# Antibody Fv variants against a single-stranded DNA-binding protein

The target is single-stranded DNA-binding protein from Actinomycetota.

Target sequence: MSTINSVAISGNLVDNAVLRSTKNGTMVLNFTVAVTERVKGADGAFAERPSYIDCAVFGRRADALSRYLTKGTLAMVQGHLRQLTYTDRQGQRRSKVEVMVEEIDWRTRRQGDAATAA

Starting Fv, numbered sequentially along each chain: VH: EVQLVQSGAEVKKPGESLKISCKGSGYDFELFEIGWVRQMPGKGLEWMGIIEPGDSDTRYSPSFQGQVTISADKSITTAYLQWSSLKASDTAMYYCARTGGYNILNWFALWGQGTLVTVSS VL: DIVMTQTPLSSPVTLGQPASISCRSSQSLDHLGLWDKLSWLQQRPGQPPRLLIYEASNRASGVPDRFSGSGAGTDFTLKISRVEAEDVGVYYCMQDLKYPYTFGGGTKVEIK

This is the structural model for those sequences.
């Protein structure tokens, strides 16, 4: 029996990844990737439209990755979608979908390079 | 740098209108919620409400529902807190604050410097 | 509404000694069995609040490791292992589990 659930995306982090520790001590790294698509407008010109895709890394590597996954970092993510069911801040039952990260690579700009460019 | 910069101190009379601002910079404004917090002189913190600037969805504390209006203009990355008719009891320090991340990361990670509003006859 | 109760109201401490602040919520702050939606804020005299701890035990960026948070459910503690002069101020707990978000009444930490 097989189920197809596979995601591969790339894009820039919208802000620094957020490291969280659960009650049981499991490390979780949350971040959002801006995945851009080109959309053809009514005038025939293309515009860029971002989709903001939530990602989570669980376990020991979440801590290790947290110092590298900073705002603007280009992330290449492979994983699968997971639905989370929760009660929102208004008491309503909600669900969300996020990417459970299996493989990740990244490219960050060195701080000194940014300073000299200015 | 990521920061929230609020408009300057205000001195008003009862019955006047007022709109104070909170400008966010250094981050993608419409992806983070902005909340407003009141601190009356010598008192603690009170949550007034919050806005999602991306879709202008707002939520108010019941104590402030109908008393103030929270809004945002994402084209200039600015959130607002507004009174149509000020009362002397509105004299307080007002802070804006941004959430820690997108969705469910709801704690207030970043705070503005505050706007002192004084309402006296 | 979730009522947040802080004790003590005032905590005078000698420089270099520990301080401990308690926060109790009227309802559990648990979310999904994974997180307690409790934050600790510091407000130094004349300054805006500053986030110290989020989700009960996670230190915010730039916060010294002498600050630690613990607890679960309805009972939470902020500890300062060695109080420094710059730690003078008022400390607030806050819940972000449910609207309306609510704050504790504050605990003033001062040097004696």
């Amino acid at each position: 029996m097989s189920t197809i659930n596979s995601v591969a995306i790339s894009g820039n982090l919208v802000d620094n990844a957020v490291l969280r520790s659960t009650k049981n001590g499991t490390m979780v790294l949350n971040f959002t990737v801006a995945v851009t698509e080109r959309v053809k407008g009514a005038d025939g010109a293309f515009a860029e439209r971002p989709s903001y895709i939530d990602c989570a890394v669980f376990g020991r590597r979440a801590d290790a990755l947290s110092r590298y996954l900073t705002k603007g970092t280009l992330a290449m993510v492979q994983g699968h979608l997971r639905q989370l069911t929760y009660t929102d801040r208004q008491g309503q039952r909600r669900s969300k979908v996020e990417v459970m990260v299996e493989e990740i690579d990244w490219r960050t700009r060195r701080q000194g390079d940014a300073a000299t460019a200015a | 740098e990521v920061q929230l910069v609020q408009s300057g101190a205000e001195v008003k009379k009862p019955g006047e209108s007022l709109k104070i601002s909170c400008k966010g910079s250094g981050y993608d404004f419409e992806l983070f919620e902005i909340g407003w917090v009141r601190q009356m002189p010598g008192k603690g913190l009170e949550w007034m409400g919050i806005i999602e600037p991306g879709d202008s969805d707002t939520r108010y504390s019941p104590s402030f529902q109908g008393q103030v209006t929270i809004s945002a203009d994402k084209s200039i990355t600015t959130a607002y807190l507004q009174w149509s008719s000020l009362k002397a009891s509105d004299t307080a320090m007002y802070y804006c604050a941004r959430t820690g991340g997108y969705n469910i990361l709801n704690w207030f990670a970043l705070w503005g410097q505050g706007t002192l509003v004084t309402v006296s006859s | 509404d979730i009522v947040m109760t802080q004790t003590p109201l005032s905590s005078p401490v000698t420089l270099g000694q520990p301080a401990s602040i308690s926060c109790r919520s009227s309802q559990s702050l648990d979310h999904l069995g994974l997180w307690d939606k409790l934050s600790w804020l510091q407000q130094r005299p004349g300054q805006p609040p500053r986030l110290l701890i989020y989700e009960a035990s996670n230190r915010a960026s730039g916060v010294p490791d002498r600050f630690s948070g613990s607890g679960a459910g309805t009972d939470f503690t902020l500890k300062i292992s060695r109080v420094e002069a710059e730690d003078v101020g008022v400390y607030y707990c806050m819940q972000d589990l449910k609207y309306p978000y609510t704050f504790g009444g504050g605990t003033k930490v001062e040097i004696k």

All structures and outcomes here are computed, and none is measured by experiment.

## Around the target stretch from V18 to K23

Trial 1. Carrying light-chain L34K, the binder is predicted to bind far worse than the parent sequence, here the starting Fv. L34, in CDR-L1, rests against target T22 and shares a backbone hydrogen bond with target K23. The lysine variant has no reliable pose, so any explanation is an inference: a positive charge beside target K23 may push this loop away.

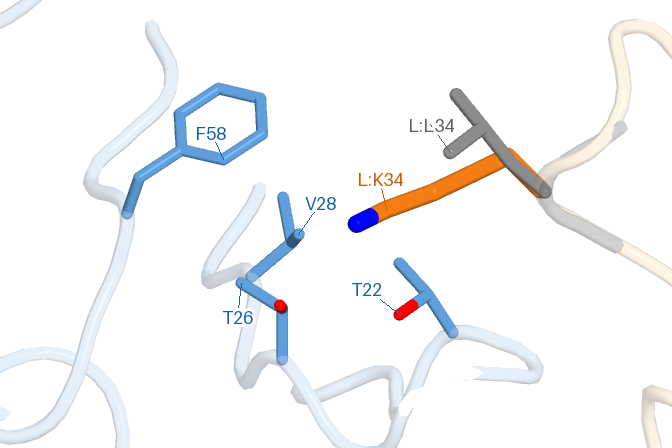
Light-chain L34K is laid onto the parent's pose, with the old side chain gray, the new one orange and target T22, T26, V28 and F58 blue. In every panel, a dashed line is a polar contact in that particular model; only those that persist from model to model count as bonds in the text.

Trial 2. Following light-chain D30M, the target is expected to be bound far more weakly than by the parent sequence. D30, also in CDR-L1, forms a salt bridge with target K23. The variant cannot be placed with confidence, but methionine has no charge to offer the lysine, which is a likely cause.

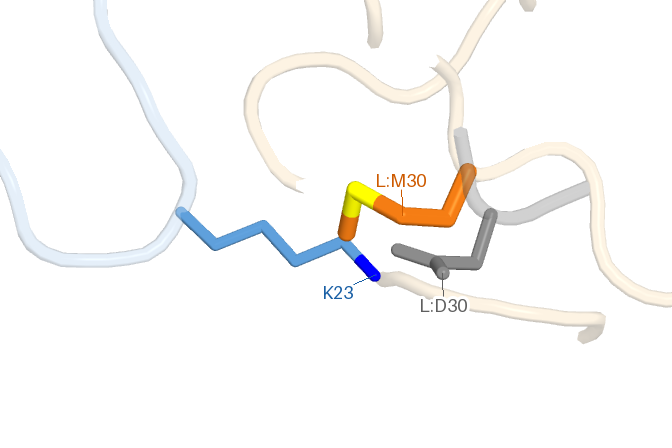
Light-chain D30M is laid onto the parent's pose beside target K23.

Trial 3. If the binder takes heavy-chain L105W, it is predicted to bind about as strongly as before. In CDR-H3, L105 lies against target V18 and R20. Tryptophan keeps both contacts and reaches target N30. Elsewhere, target R89 gains a salt bridge and a backbone hydrogen bond from light-chain D96, but nears the like-charged light-chain K37 and loses its packing with heavy-chain N106. The larger side chain seems to fit without net benefit, and leucine stays.

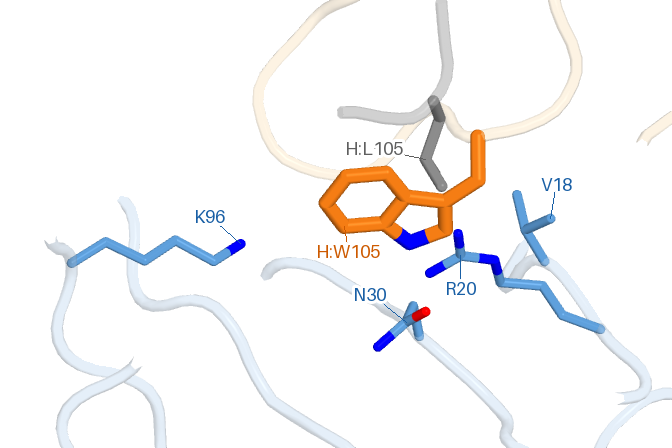
Heavy-chain L105W is shown with target V18, R20, N30 and K96.

Trial 4. Against the target, light-chain W35H makes for a far worse predicted binder. This CDR-L1 tryptophan lies against target R20 and T22, whereas the histidine variant finds no dependable placement. An indole gives an arginine a broad, flat surface to rest on, which the smaller, more polar ring probably cannot replace.

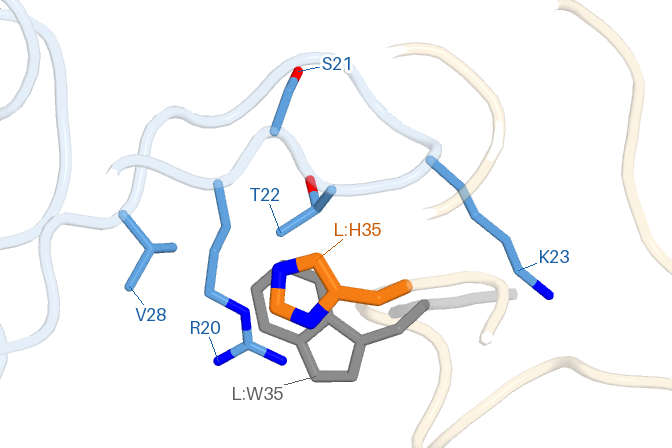
Light-chain W35H is laid onto the parent's pose near target R20, S21, T22 and K23.

Trial 5. Carrying light-chain N58D, the binder is modelled as binding much worse than the parent sequence. N58 of CDR-L2 hydrogen-bonds to the backbone of target S21, and the variant's pose is uncertain. Aspartate has nearly the same shape but lacks the amide's donor group. It may therefore lose the bond and leave a charge facing a backbone carbonyl.

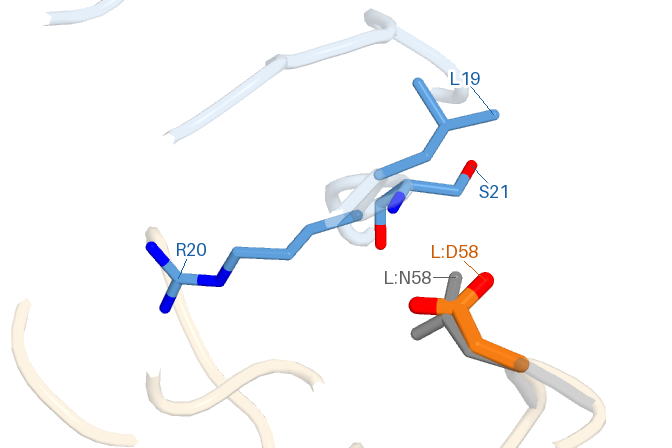
Light-chain N58D is laid onto the parent's pose near target L19, R20 and S21.

## The target loop residues R89, K23 and D15

Trial 6. Following light-chain Y99P, the target is predicted to be bound less well than by the parent sequence. Y99, in CDR-L3, lies against target R89 and Q90 and hydrogen-bonds to R89 through both backbone and side chain. No trustworthy complex emerges with proline. It removes the ring and the backbone NH and also constrains the loop, and this trial cannot separate those effects.

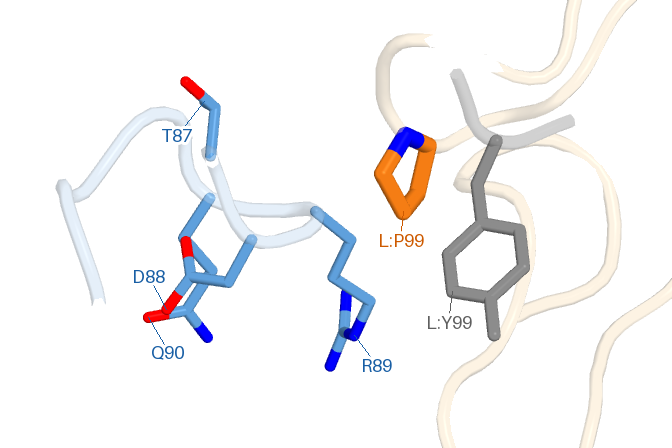
Light-chain Y99P is shown with target T87, D88, R89 and Q90.

Trial 7. If the binder is changed by light-chain D30Y, it is expected to bind far less strongly. Tyrosine cannot reproduce the salt bridge to target K23, and the new contacts are unresolved. An aromatic residue fares as poorly as the flexible methionine, which points to the missing charge as the shared cause.

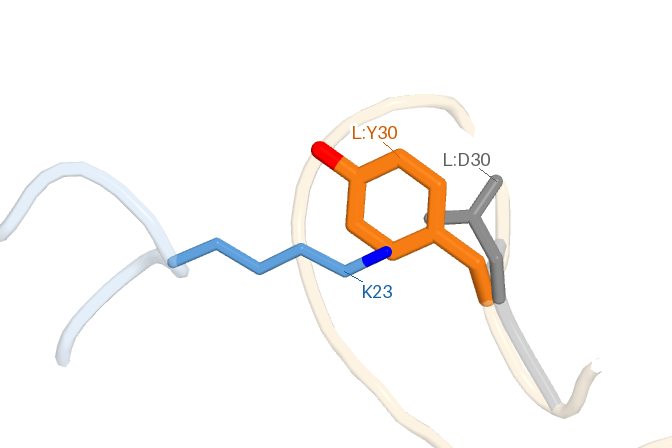
Light-chain D30Y is laid onto the parent's pose beside target K23.

Trial 8. Heavy-chain F32E makes for a much weaker binder in the computation. F32 of CDR-H1 sits against target D15, and the glutamate variant lacks a convincing pose. The change trades a neutral ring for a carboxylate next to another carboxylate, so repulsion plausibly adds to the loss of packing.

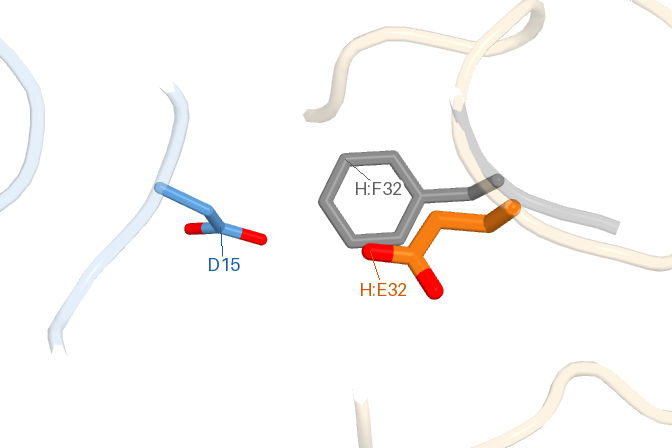
Heavy-chain F32E is shown with target D15.

Trial 9. Carrying light-chain D30E, the binder is predicted to bind much like the parent sequence. Glutamate preserves the salt bridge with target K23. Light-chain D36 loses its own bridge to that lysine, while light-chain N58 gains packing against target S21. Together with the methionine and tyrosine variants, this suggests that the position needs a negative charge and tolerates some extra length. Aspartate is retained.

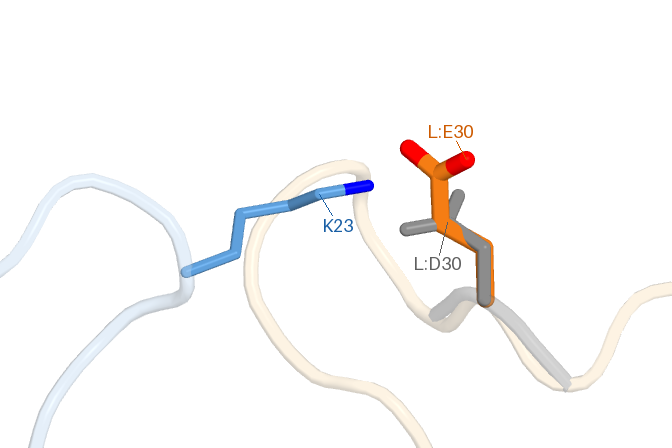
Light-chain D30E is shown with target K23.

Trial 10. Following heavy-chain E33Y, the target is expected to be held far more weakly than by the parent sequence. E33, in CDR-H1, makes a salt bridge with target R89. With tyrosine the complex is poorly defined, and either the lost charge or the added bulk could be responsible. The parent sequence is still the starting Fv.

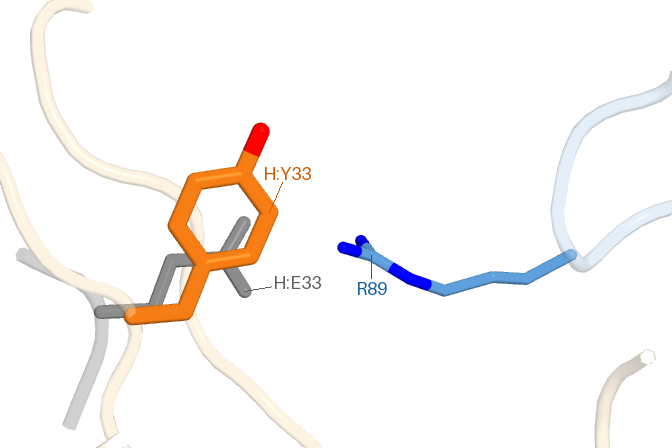
Heavy-chain E33Y is shown with target R89.

## The target strands at D54 and R20

Trial 11. If the binder takes heavy-chain Y102R, it is predicted to bind the target more strongly. Y102 of CDR-H3 only rests against target D54, whereas arginine forms a salt bridge with it. Pairing that acid appears to outweigh the loss of a hydrogen bond between heavy-chain N106 and target R89. Y102R is carried forward into the parent sequence.

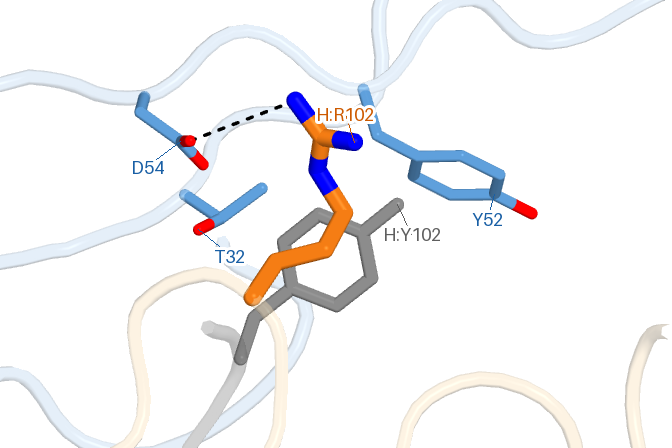
Heavy-chain Y102R is shown with target T32, Y52 and D54.

Trial 12. Against the target, light-chain W35T makes for a far worse modelled binder than the new parent sequence. Threonine has little surface to offer target R20 and T22, and the variant cannot be positioned reliably. As with histidine, the likeliest reading is that this site depends on the large ring.

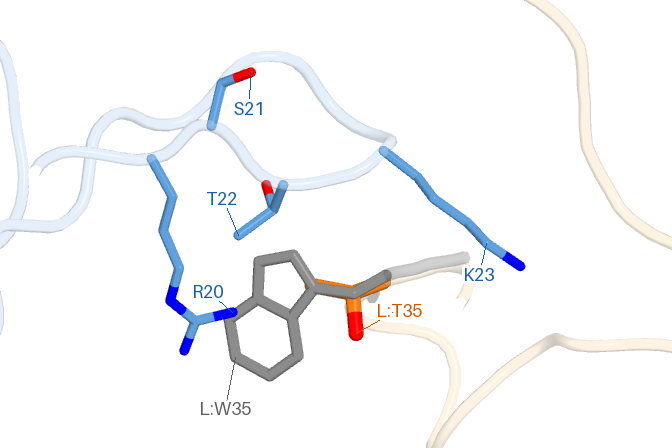
Light-chain W35T is shown with target R20, S21, T22 and K23.

Trial 13. Carrying light-chain E55D, the binder is computed to bind worse than the parent sequence. E55 in CDR-L2 forms a salt bridge with target R20, and so does the aspartate, so the contacts do not explain the drop. The shorter side chain may meet the arginine with poorer geometry. Glutamate stays.

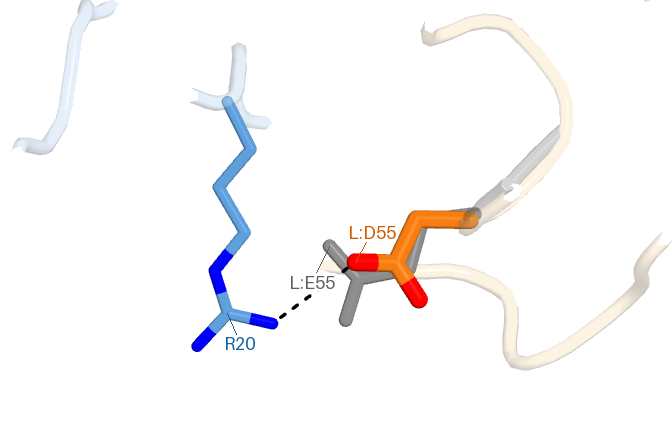
Light-chain E55D is shown with target R20.

## CDR-H3 and CDR-L3 at target D15, R89 and V18

Trial 14. Following heavy-chain R98H, the target is predicted to be bound far less well than by the parent sequence. R98, at the base of CDR-H3, pairs with target D15 in a salt bridge, while the variant's contacts remain uncertain. Histidine is shorter and mostly uncharged at neutral pH, so it probably cannot maintain the pairing.

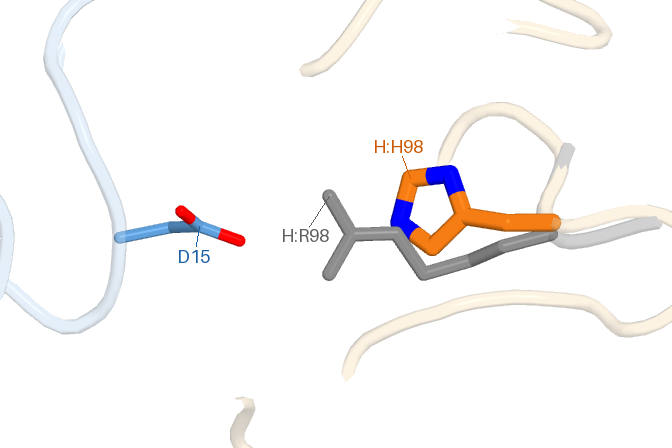
Heavy-chain R98H is laid onto the parent's pose beside target D15.

Trial 15. If the binder is changed by light-chain Y99D, it is expected to bind about as strongly as the parent sequence. Aspartate keeps the backbone hydrogen bond and packing with target R89 but gives up the contact with target Q90. Meanwhile, R89 gains a salt bridge with heavy-chain E33, absent from the current parent's model, and comes near the like-charged heavy-chain R59. Heavy-chain R102 adds packing against target D54.

Since aspartate is tolerated and proline is not, the backbone at this position seems to matter more than the ring. The change is not kept.

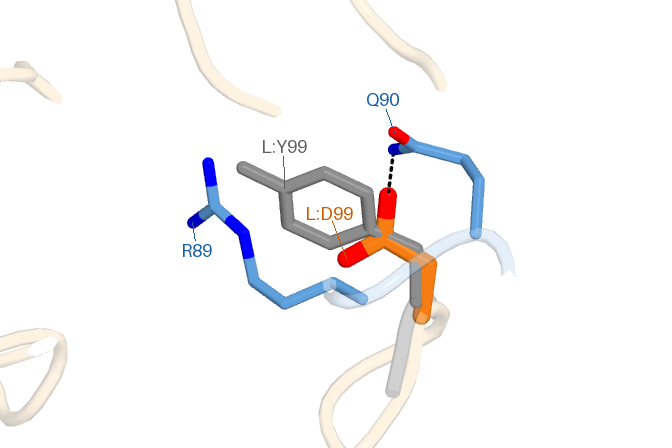
Light-chain Y99D is shown with target R89 and Q90.

Trial 16. Against the target, heavy-chain G100Q makes for a better predicted binder. This CDR-H3 glycine has no consistent contact with the target, while glutamine reaches target V18, which heavy-chain L105 and W107 also touch in the starting Fv. The salt bridge from heavy-chain E33 to target R89 reappears, as does the packing of light-chain L34 against target T22, and heavy-chain I104 meets target R20. Filling unused space may help the wider interface settle. G100Q joins Y102R in the parent sequence.

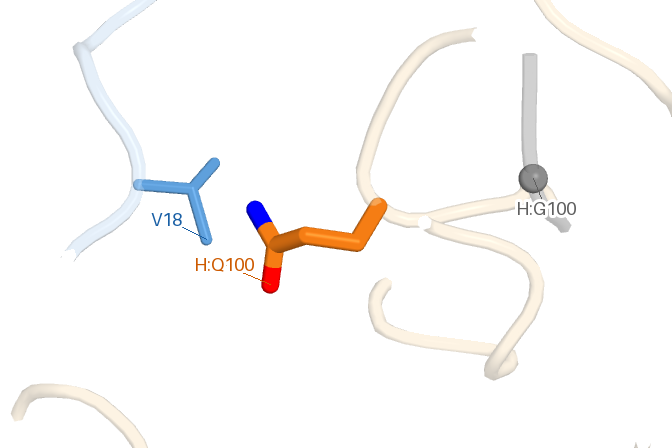
Heavy-chain G100Q is shown at target V18, with the earlier binder laid onto the new pose.

## CDR-L1 at the target strand around Y86

Trial 17. Carrying light-chain L32E, the binder is predicted to bind better than the parent sequence. L32 makes nonpolar contact with target L84 and Y86. Glutamate lets go of L84 but stays against Y86, hydrogen-bonds to both the backbone and side chain of target T87, and forms a salt bridge with target R93. Light-chain H31 also gains a hydrogen bond to the T87 backbone, while heavy-chain I104 loses contact with target R20.

Glutamate probably suits this site because its methylene groups preserve some packing while its carboxylate engages polar partners that leucine cannot. The change is kept.

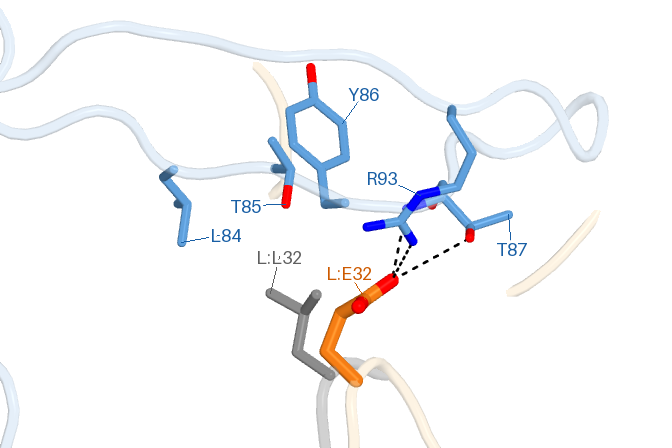
Light-chain L32E is shown with target L84, Y86, T87 and R93.

## The whole interface

The best design of the series carries heavy-chain G100Q/Y102R and light-chain L32E. It is predicted to bind far better than the starting Fv, and its interface is modelled with confidence.

Final sequence: VH: EVQLVQSGAEVKKPGESLKISCKGSGYDFELFEIGWVRQMPGKGLEWMGIIEPGDSDTRYSPSFQGQVTISADKSITTAYLQWSSLKASDTAMYYCARTQGRNILNWFALWGQGTLVTVSS VL: DIVMTQTPLSSPVTLGQPASISCRSSQSLDHEGLWDKLSWLQQRPGQPPRLLIYEASNRASGVPDRFSGSGAGTDFTLKISRVEAEDVGVYYCMQDLKYPYTFGGGTKVEIK

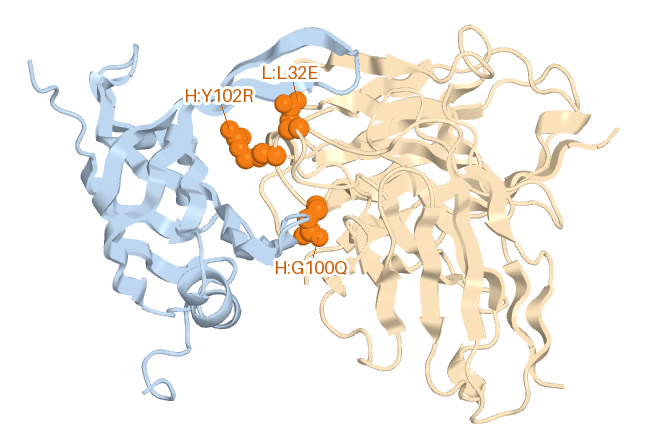
The whole final complex is shown with the target pale blue, the binder pale orange and the side chains of heavy-chain G100Q/Y102R and light-chain L32E as orange spheres.

The predictions favor a binder that meets this target's charged residues with opposite charges. That means acids at light-chain 30 for target K23, light-chain 55 for target R20, light-chain 32 for target R93 and heavy-chain 33 for target R89. Either acid serves at light-chain 30, while light-chain 55 prefers glutamate. Target D15 and D54 are best met, among the residues tried, by arginines at heavy-chain 98 and 102.

Between these pairs, the models favor close packing: tryptophan at light-chain 35 against target R20 and T22, phenylalanine at heavy-chain 32 against target D15, and glutamine over glycine at heavy-chain 100 against target V18. Heavy-chain 105 accepts leucine or tryptophan. Hydrogen bonds to the target backbone also appear worth preserving, from the side chain of light-chain N58 and the backbones of light-chain 34 and 99.

The predictions argue against removing a salt-bridge charge, shrinking light-chain W35, turning light-chain N58 into aspartate or placing proline at light-chain 99. They also disfavor introducing a like charge beside target K23 or D15, as lysine does at light-chain 34 and glutamate does at heavy-chain 32.